# Minibinder variants against a Guyparkeria DUF3024 protein

The target is a DUF3024 domain-containing protein from Guyparkeria.

Target sequence: MAWNELDRRRAERQVADFVESRRPPVALREQLDIGYRLDGREIELFEFRRSMRGHRIEEDFARLVYVMSRSVWKLYWKPSGARWRRYSPMPEAARLEALLQEIDEDPNACFFG

Starting binder: PTEGERRVERLLRRLNRALPGNSAAQIIFRLVAGWVREVIADNRPTEEELAEIARRLERLYDDLMAGYRAGDRARIFELGRGFRAYLEEIMRRH

The predicted pose of the binder on its target:
């Protein structure tokens, strides 16, 4: 399966809409916010927060990777914040939306805490 | 990490899960939780301070839930600022 520009644009729209739906109220965004990064066939979700000392800290909490040979998206998370590990409850899905919904529902408290 | 520090971490996770998902209350709690983790990592509070932090987190949860049920966003934001001020006091002791 080829990954083309339409596929990239579709994926970006889906993740951008997801991120927008989870952003805090505007008044809090200087203190806490979320974003995404799309690079090639990889999406990383990250959280911004302002530290006690006033520094902006960015922490990645989810990684989604499209695997062309299998036509699936894979989902990773960071237990303890150090290394990406396979998200065992739902490690892959054919549709990006399914993984984004799993992240949103967070039934195992792996992404939001 | 010490046993007291692990207990606070478990409490942070438990209280966060109990708050309404993606609410202003949960968002403020997540912000406070990050600050608590920083203070613990940077200052290694005493067992007495960790116990006080735990008690204050439980009260914060109750107050955030009350603010959420009342639709009182200003109160929810104020609670976050108040907890930050408390943590700054812990930092000054160290």
């Amino acid at each position: 399966m080829a990954w083309n520009e339409l596929d990239r644009r579709r994926a970006e729209r889906q993740v951008a809409d997801f991120v927008e739906s989870r952003r805090p109220p505007v008044a809090l965004r200087e203190q806490l916010d979320i974003g995404y990064r799309l690079d090639g066939r990889e999406i990383e979700l990250f959280e911004f927060r302002r530290s006690m000392r006033g520094h902006r800290i960015e922490e990645d909490f989810a990684r989604l990777v499209y695997v062309m040979s299998r036509s699936v998206w894979k989902l990773y998370w960071k237990p303890s914040g150090a290394r990406w590990r396979r998200y065992s409850p739902m490690p892959e899905a054919a549709r990006l939306e399914a993984l984004l919904q799993e992240i949103d529902e967070d039934p195992n408290a792996c992404f939001f805490g | 990490p010490t046993e007291g520090e692990r207990r606070v971490e478990r409490l942070l996770r438990r209280l966060n899960r109990a708050l309404p998902g993606n609410s202003a209350a949960q968002i403020i709690f997540r912000l406070v939780a990050g600050w608590v983790r920083e203070v613990i990592a940077d200052n290694r509070p005493t067992e007495e301070e960790l116990a006080e932090i735990a008690r204050r987190l439980e009260r914060l949860y109750d107050d955030l839930m009350a603010g959420y049920r009342a639709g009182d966003r200003a109160r929810i934001f104020e609670l976050g600022r108040g907890f930050r001020a408390y943590l700054e006091e812990i930092m000054r002791r160290h």

All structures and outcomes here come from computational predictions of the binding interface, not from measurements.

## R30P/F77Q/L87I

With R30P/F77Q/L87I, computed binding goes down sharply. In the starting binder, R30 on helix 2 forms a salt bridge with target E47, while on helix 4, F77 rests against target L28 and L87 grazes target M52. The variant cannot be placed reliably on the target. Proline removes a charge and may distort the helix, and glutamine replaces a hydrophobic ring, but their effects cannot be separated.

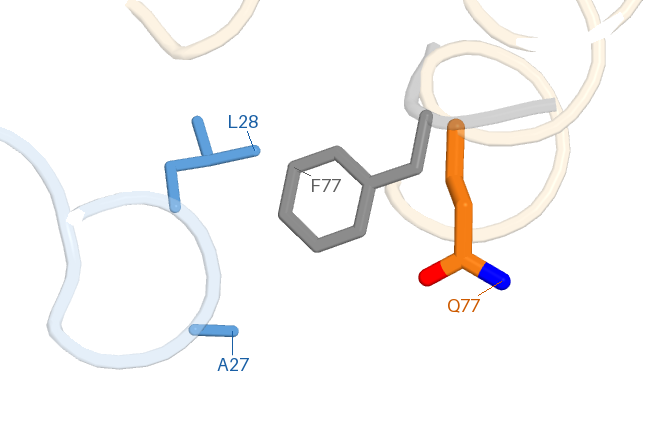
F77Q near target A27 and L28, with the variant laid onto the starting pose: old side chain in gray, new in orange and target residues in blue. In every panel, a dashed line is a polar contact in that particular model; the discussion ignores those that don't recur across predictions.

## A24L

A24L brings a large predicted gain. The alanine, on binder helix 2, has no consistent partner, whereas leucine reaches target P25, and binder R73 gives up its contact there. A longer hydrophobic side chain probably covers the proline ring better. This variant becomes the parent sequence, the baseline for further changes.

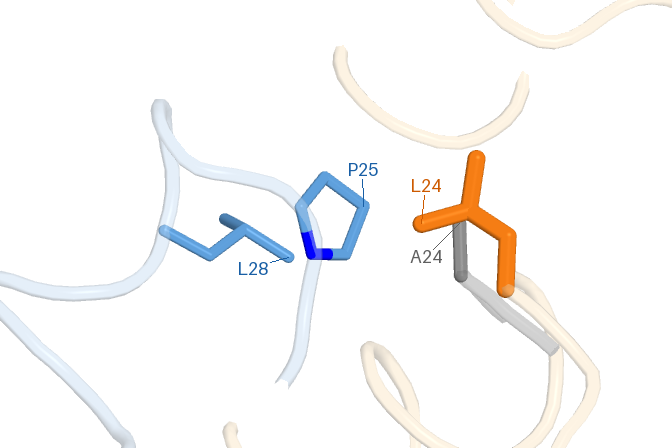
A24L beside target P25 and L28.

## R13P/L31E/F77M

The R13P/L31E/F77M variant is a poorer predicted binder than the parent sequence. Binder L31 lies against target Q31 and L32, which glutamate only brushes. Methionine at 77 keeps the contact with target L28, and position 13 stays at the fringe of target G113. Binder W35 gains a hydrogen bond to the backbone of target R50, but thinner packing at 31 or a proline in helix 1 could outweigh it.

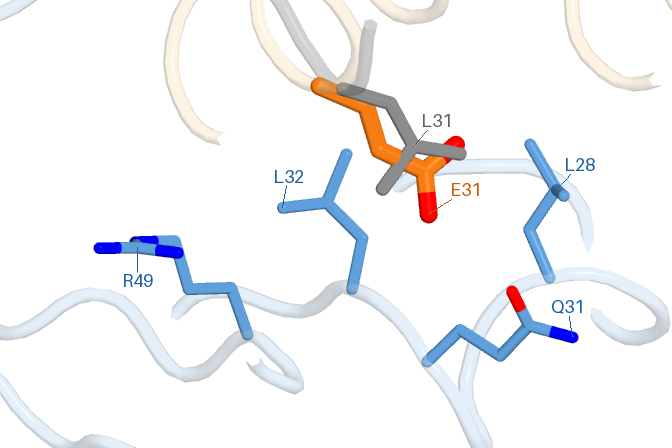
L31E among target L28, Q31, L32 and R49.

## N16D/N22R/I27L

Together, N16D/N22R/I27L are predicted to be harmful. Aspartate at 16 loses the hydrogen bond to the backbone of target F112. Arginine at 22 trades a hydrogen bond to the backbone of target S21 for a salt bridge and backbone hydrogen bond with target D104, but brings its charge close to the target's own R22. Leucine at 27 meets target L28 as well as P24. Elsewhere, binder L24 and R30 let go of target P25 and E47, respectively, so the loss has several possible sources.

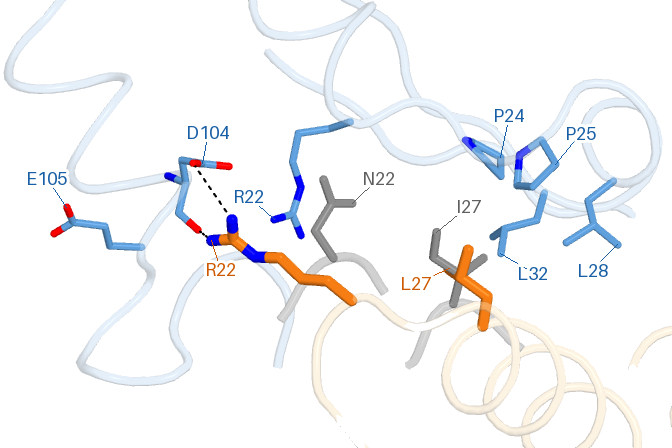
I27L and N22R, with target residues including R22, P24, L28 and D104.

## L24W/W35V/V39Y

L24W/W35V/V39Y gives a large predicted loss. In the parent sequence, L24 covers target P25, W35 leans on target M52 and V39 makes no lasting contact. The variant has no dependable bound arrangement, so its contacts cannot tell us which of these helix 2 changes matters most.

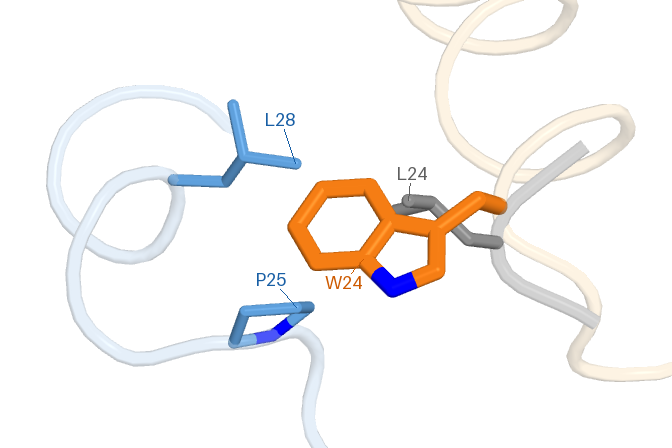
L24W with target P25 and L28.

## W35V

On its own, W35V is expected to make a weaker binder. Valine still touches target M52, but binder R84 loses its hydrogen bond to that residue's backbone. The broad tryptophan ring may help hold this target loop in position. The loss is smaller than with L24W/W35V/V39Y, suggesting that at least one of the other changes adds to the damage there.

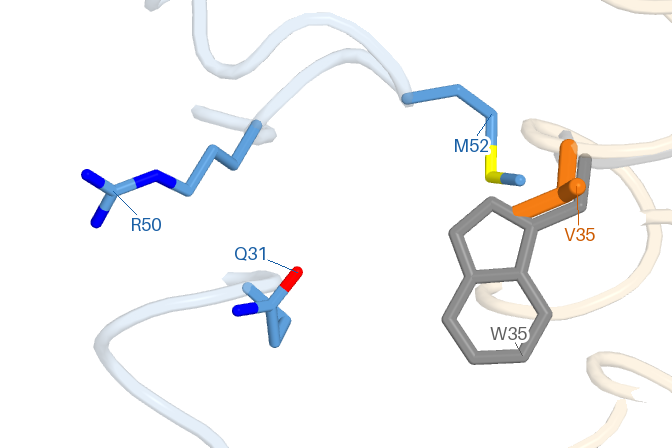
W35V near target Q31, R50 and M52.

## N22V

Computed binding goes down with N22V. From a binder loop, N22 hydrogen-bonds to the backbone of target S21 and lies along target R22. Valine's side chain cannot make that bond and only skims the arginine. A new contact between binder L87 and target M52 apparently does not compensate.

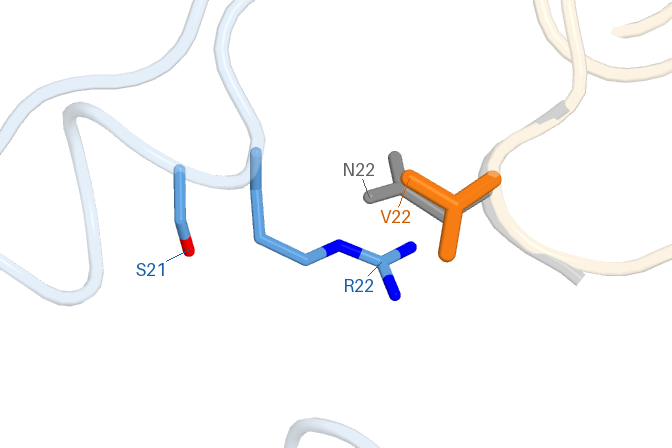
N22V beside target S21 and R22.

## L24S

L24S makes a much poorer predicted binder. Serine is short and polar, and it hardly reaches target P25, which leucine covers. Alanine and serine both fall well short of leucine here, supporting the idea that this position needs enough nonpolar reach to meet the proline.

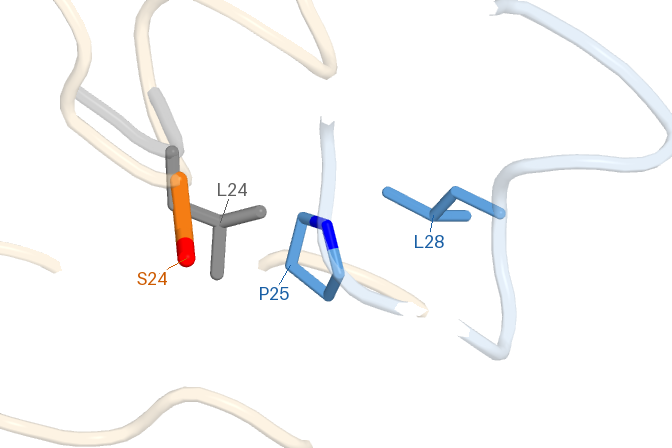
L24S next to target P25 and L28.

## F77W

The change F77W is predicted to be very harmful. Tryptophan keeps phenylalanine's contact with target L28 and adds target A27, while binder R30 loses a hydrogen bond to the backbone of target F112. The local contacts do not explain so large a drop, although the bigger ring might shift how the binder sits.

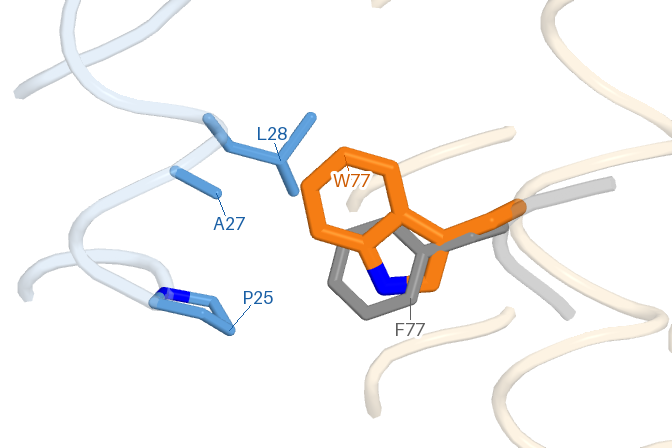
F77W with target P25, A27 and L28.

## N16S/I28F/E88I

A large predicted loss follows from N16S/I28F/E88I. Serine at 16 stays marginally in touch with target F112 and G113, but lacks asparagine's hydrogen bond to the F112 backbone. Binder R30 loses its bond to that backbone too. Position 28 still meets target L28, and position 88 remains peripheral to target M52. A looser hold on the target's C-terminus is a plausible cause, though the added bulk at 28 may also matter.

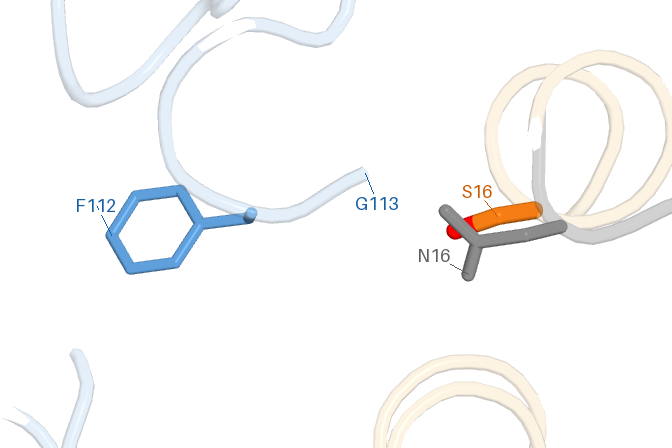
N16S by target F112 and G113.

## N22M

The N22M variant is expected to be a weaker binder. Methionine preserves the packing against target R22 but not the hydrogen bond to the backbone of target S21. Valine and arginine also forfeit that bond, which suggests that asparagine's value at this loop position lies in its polar amide.

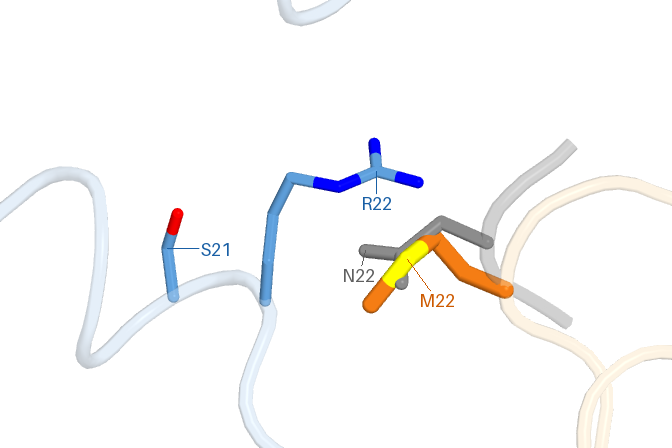
N22M alongside target S21 and R22.

## L31P

L31P sends computed binding steeply down. Proline retains the contact with target L32 but loses target Q31, and binder N22 no longer bonds to target S21. Binder W35 and R84 gain hydrogen bonds to the backbones of target R50 and S51, respectively, and binder L87 meets target M52. Such scattered shifts suggest that proline, which lacks the backbone NH a helix relies on, distorts helix 2.

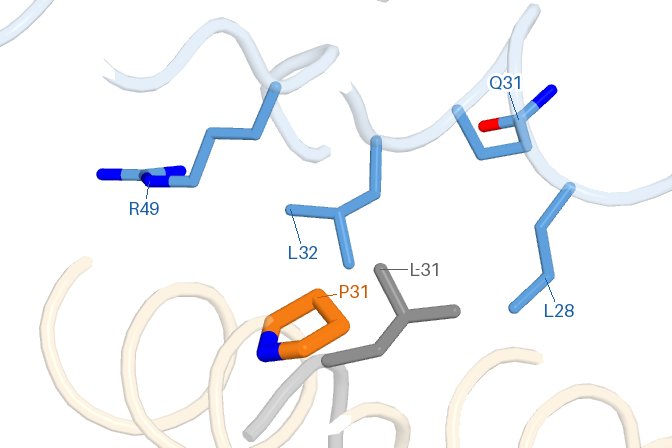
L31P amid target L28, Q31, L32 and R49.

## E38D

Computed binding goes up with E38D. Like glutamate, aspartate sits against target S51 and M52 and hydrogen-bonds to the M52 backbone. It also forms a salt bridge with target R49, which glutamate makes in the starting binder but not in the current parent sequence. Binder V39 now reaches target M52 as well, so the shorter acid may let helix 2 settle closer. E38D joins A24L in the parent sequence.

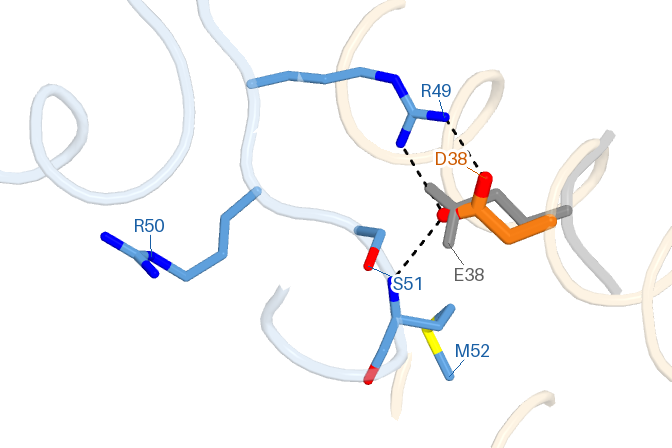
E38D with target R49, R50, S51 and M52.

## I28V/L31I/F77Y

The I28V/L31I/F77Y variant is a better predicted binder. Valine at 28 largely withdraws from target L28, while isoleucine at 31 picks up that residue and keeps target Q31 and L32. Tyrosine at 77 maintains the ring contact with target L28, and binder E88 comes to rest against target M52. These conservative changes may improve the fit around the target leucine, though none can be credited alone. All three are carried into the parent sequence.

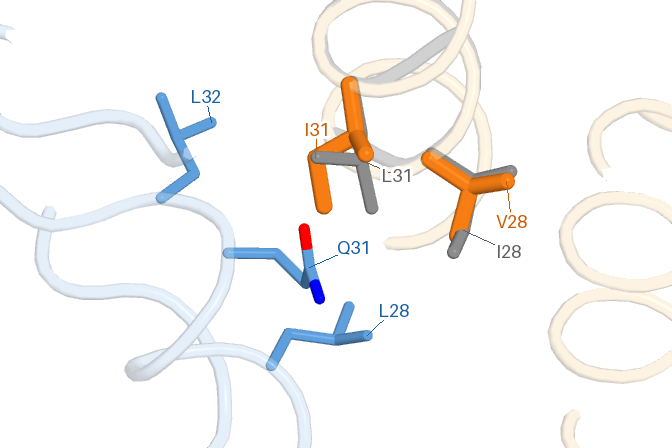
L31I and I28V near target L28, Q31 and L32.

## D42A

D42A is predicted to be harmless, with computed binding about level. Binder D42 forms a salt bridge with target R53, and alanine has no regular contact in its place. The pair may contribute little because water competes for both charges, as is common at the edge of an interface. The parent sequence keeps D42.

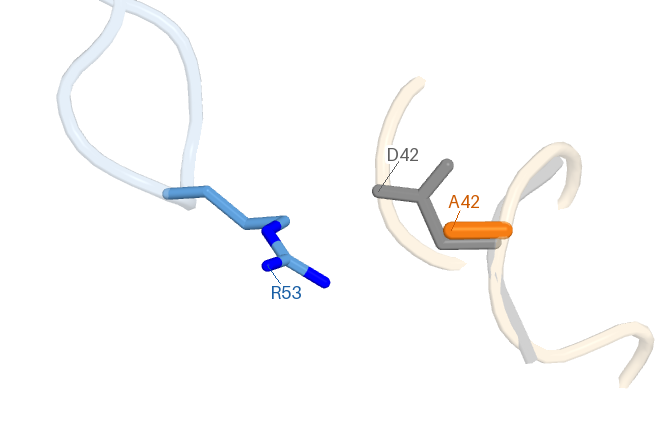
D42A opposite target R53.

## I27M

Computed binding is essentially unchanged by I27M. Methionine lies against target P24 just as isoleucine does, so either hydrophobic side chain seems to serve. Elsewhere, binder Y77 gains a contact with target A27, while binder E88 loses its contact with target M52. The change is not carried forward.

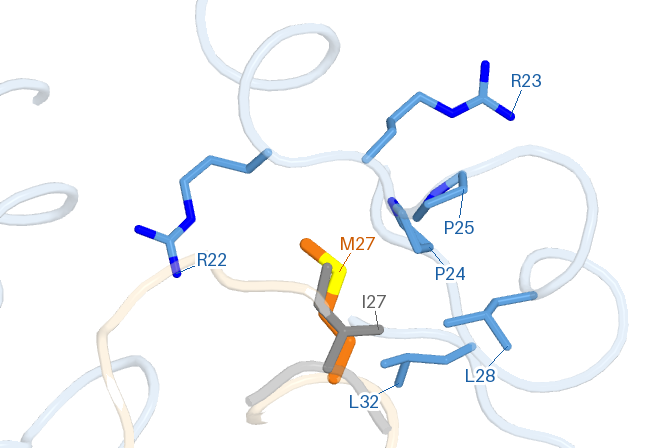
I27M, with target residues including P24, P25, L28 and L32.

## N16D

N16D alone produces a predicted loss. Asparagine hydrogen-bonds to the backbone of target F112, whereas aspartate makes only glancing contact. Aspartate cannot donate a hydrogen bond, and its negative charge may be unwelcome near the target's C-terminus. Binder R30 also loses its salt bridge with target E47 and ends up near the positive target R22. The same bridge disappears in N16D/N22R/I27L, hinting that N16 helps position R30. The parent sequence keeps its asparagine.

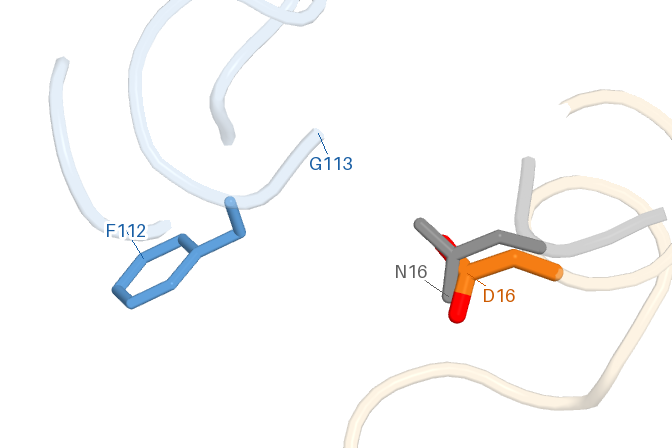
N16D next to target F112 and G113.

## The final sequence: A24L/I28V/L31I/E38D/F77Y

The best variant in the series combines A24L, E38D and I28V/L31I/F77Y. It is a far better predicted binder than the starting sequence, and its interface is modelled with confidence.

Final binder: PTEGERRVERLLRRLNRALPGNSLAQIVFRIVAGWVRDVIADNRPTEEELAEIARRLERLYDDLMAGYRAGDRARIYELGRGFRAYLEEIMRRH

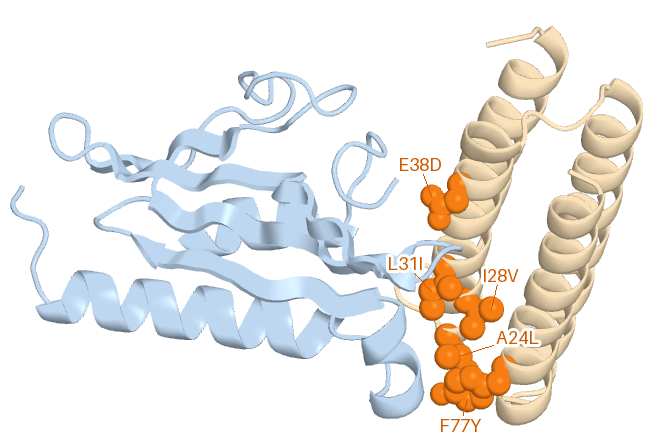
The whole final complex, with the target in pale blue, the binder in pale orange and the side chains that differ from the start as orange spheres.

## What this target wants from a binder

The predictions favor well-fitted hydrophobic side chains along the target stretch from P24 to L32. The clearest case is leucine at binder position 24, against target P25. Isoleucine or methionine at 27 suits target P24. Around target L28, Q31 and L32, the favored binder combination is V28, I31 and Y77.

On the polar side of the interface, they favor asparagine at binder positions 16 and 22, bonding to the backbones of target F112 and S21. Binder R30 links target E47 and F112, although no variant tests it alone. Near target M52, the preferred residues are tryptophan at 35 and aspartate at 38, the latter also pairing with target R49. Binder V39, R84, L87, E88 and M91 complete the surroundings of that methionine, while the salt bridge from binder D42 appears dispensable.

The predictions argue against small side chains at binder position 24, aspartate at 16, hydrophobic replacements at 22, valine at 35 and tryptophan at 77. Proline in a helix is also best avoided: it is strongly disfavored at 31, and the combinations that place it at 13 or 30 also lower computed binding.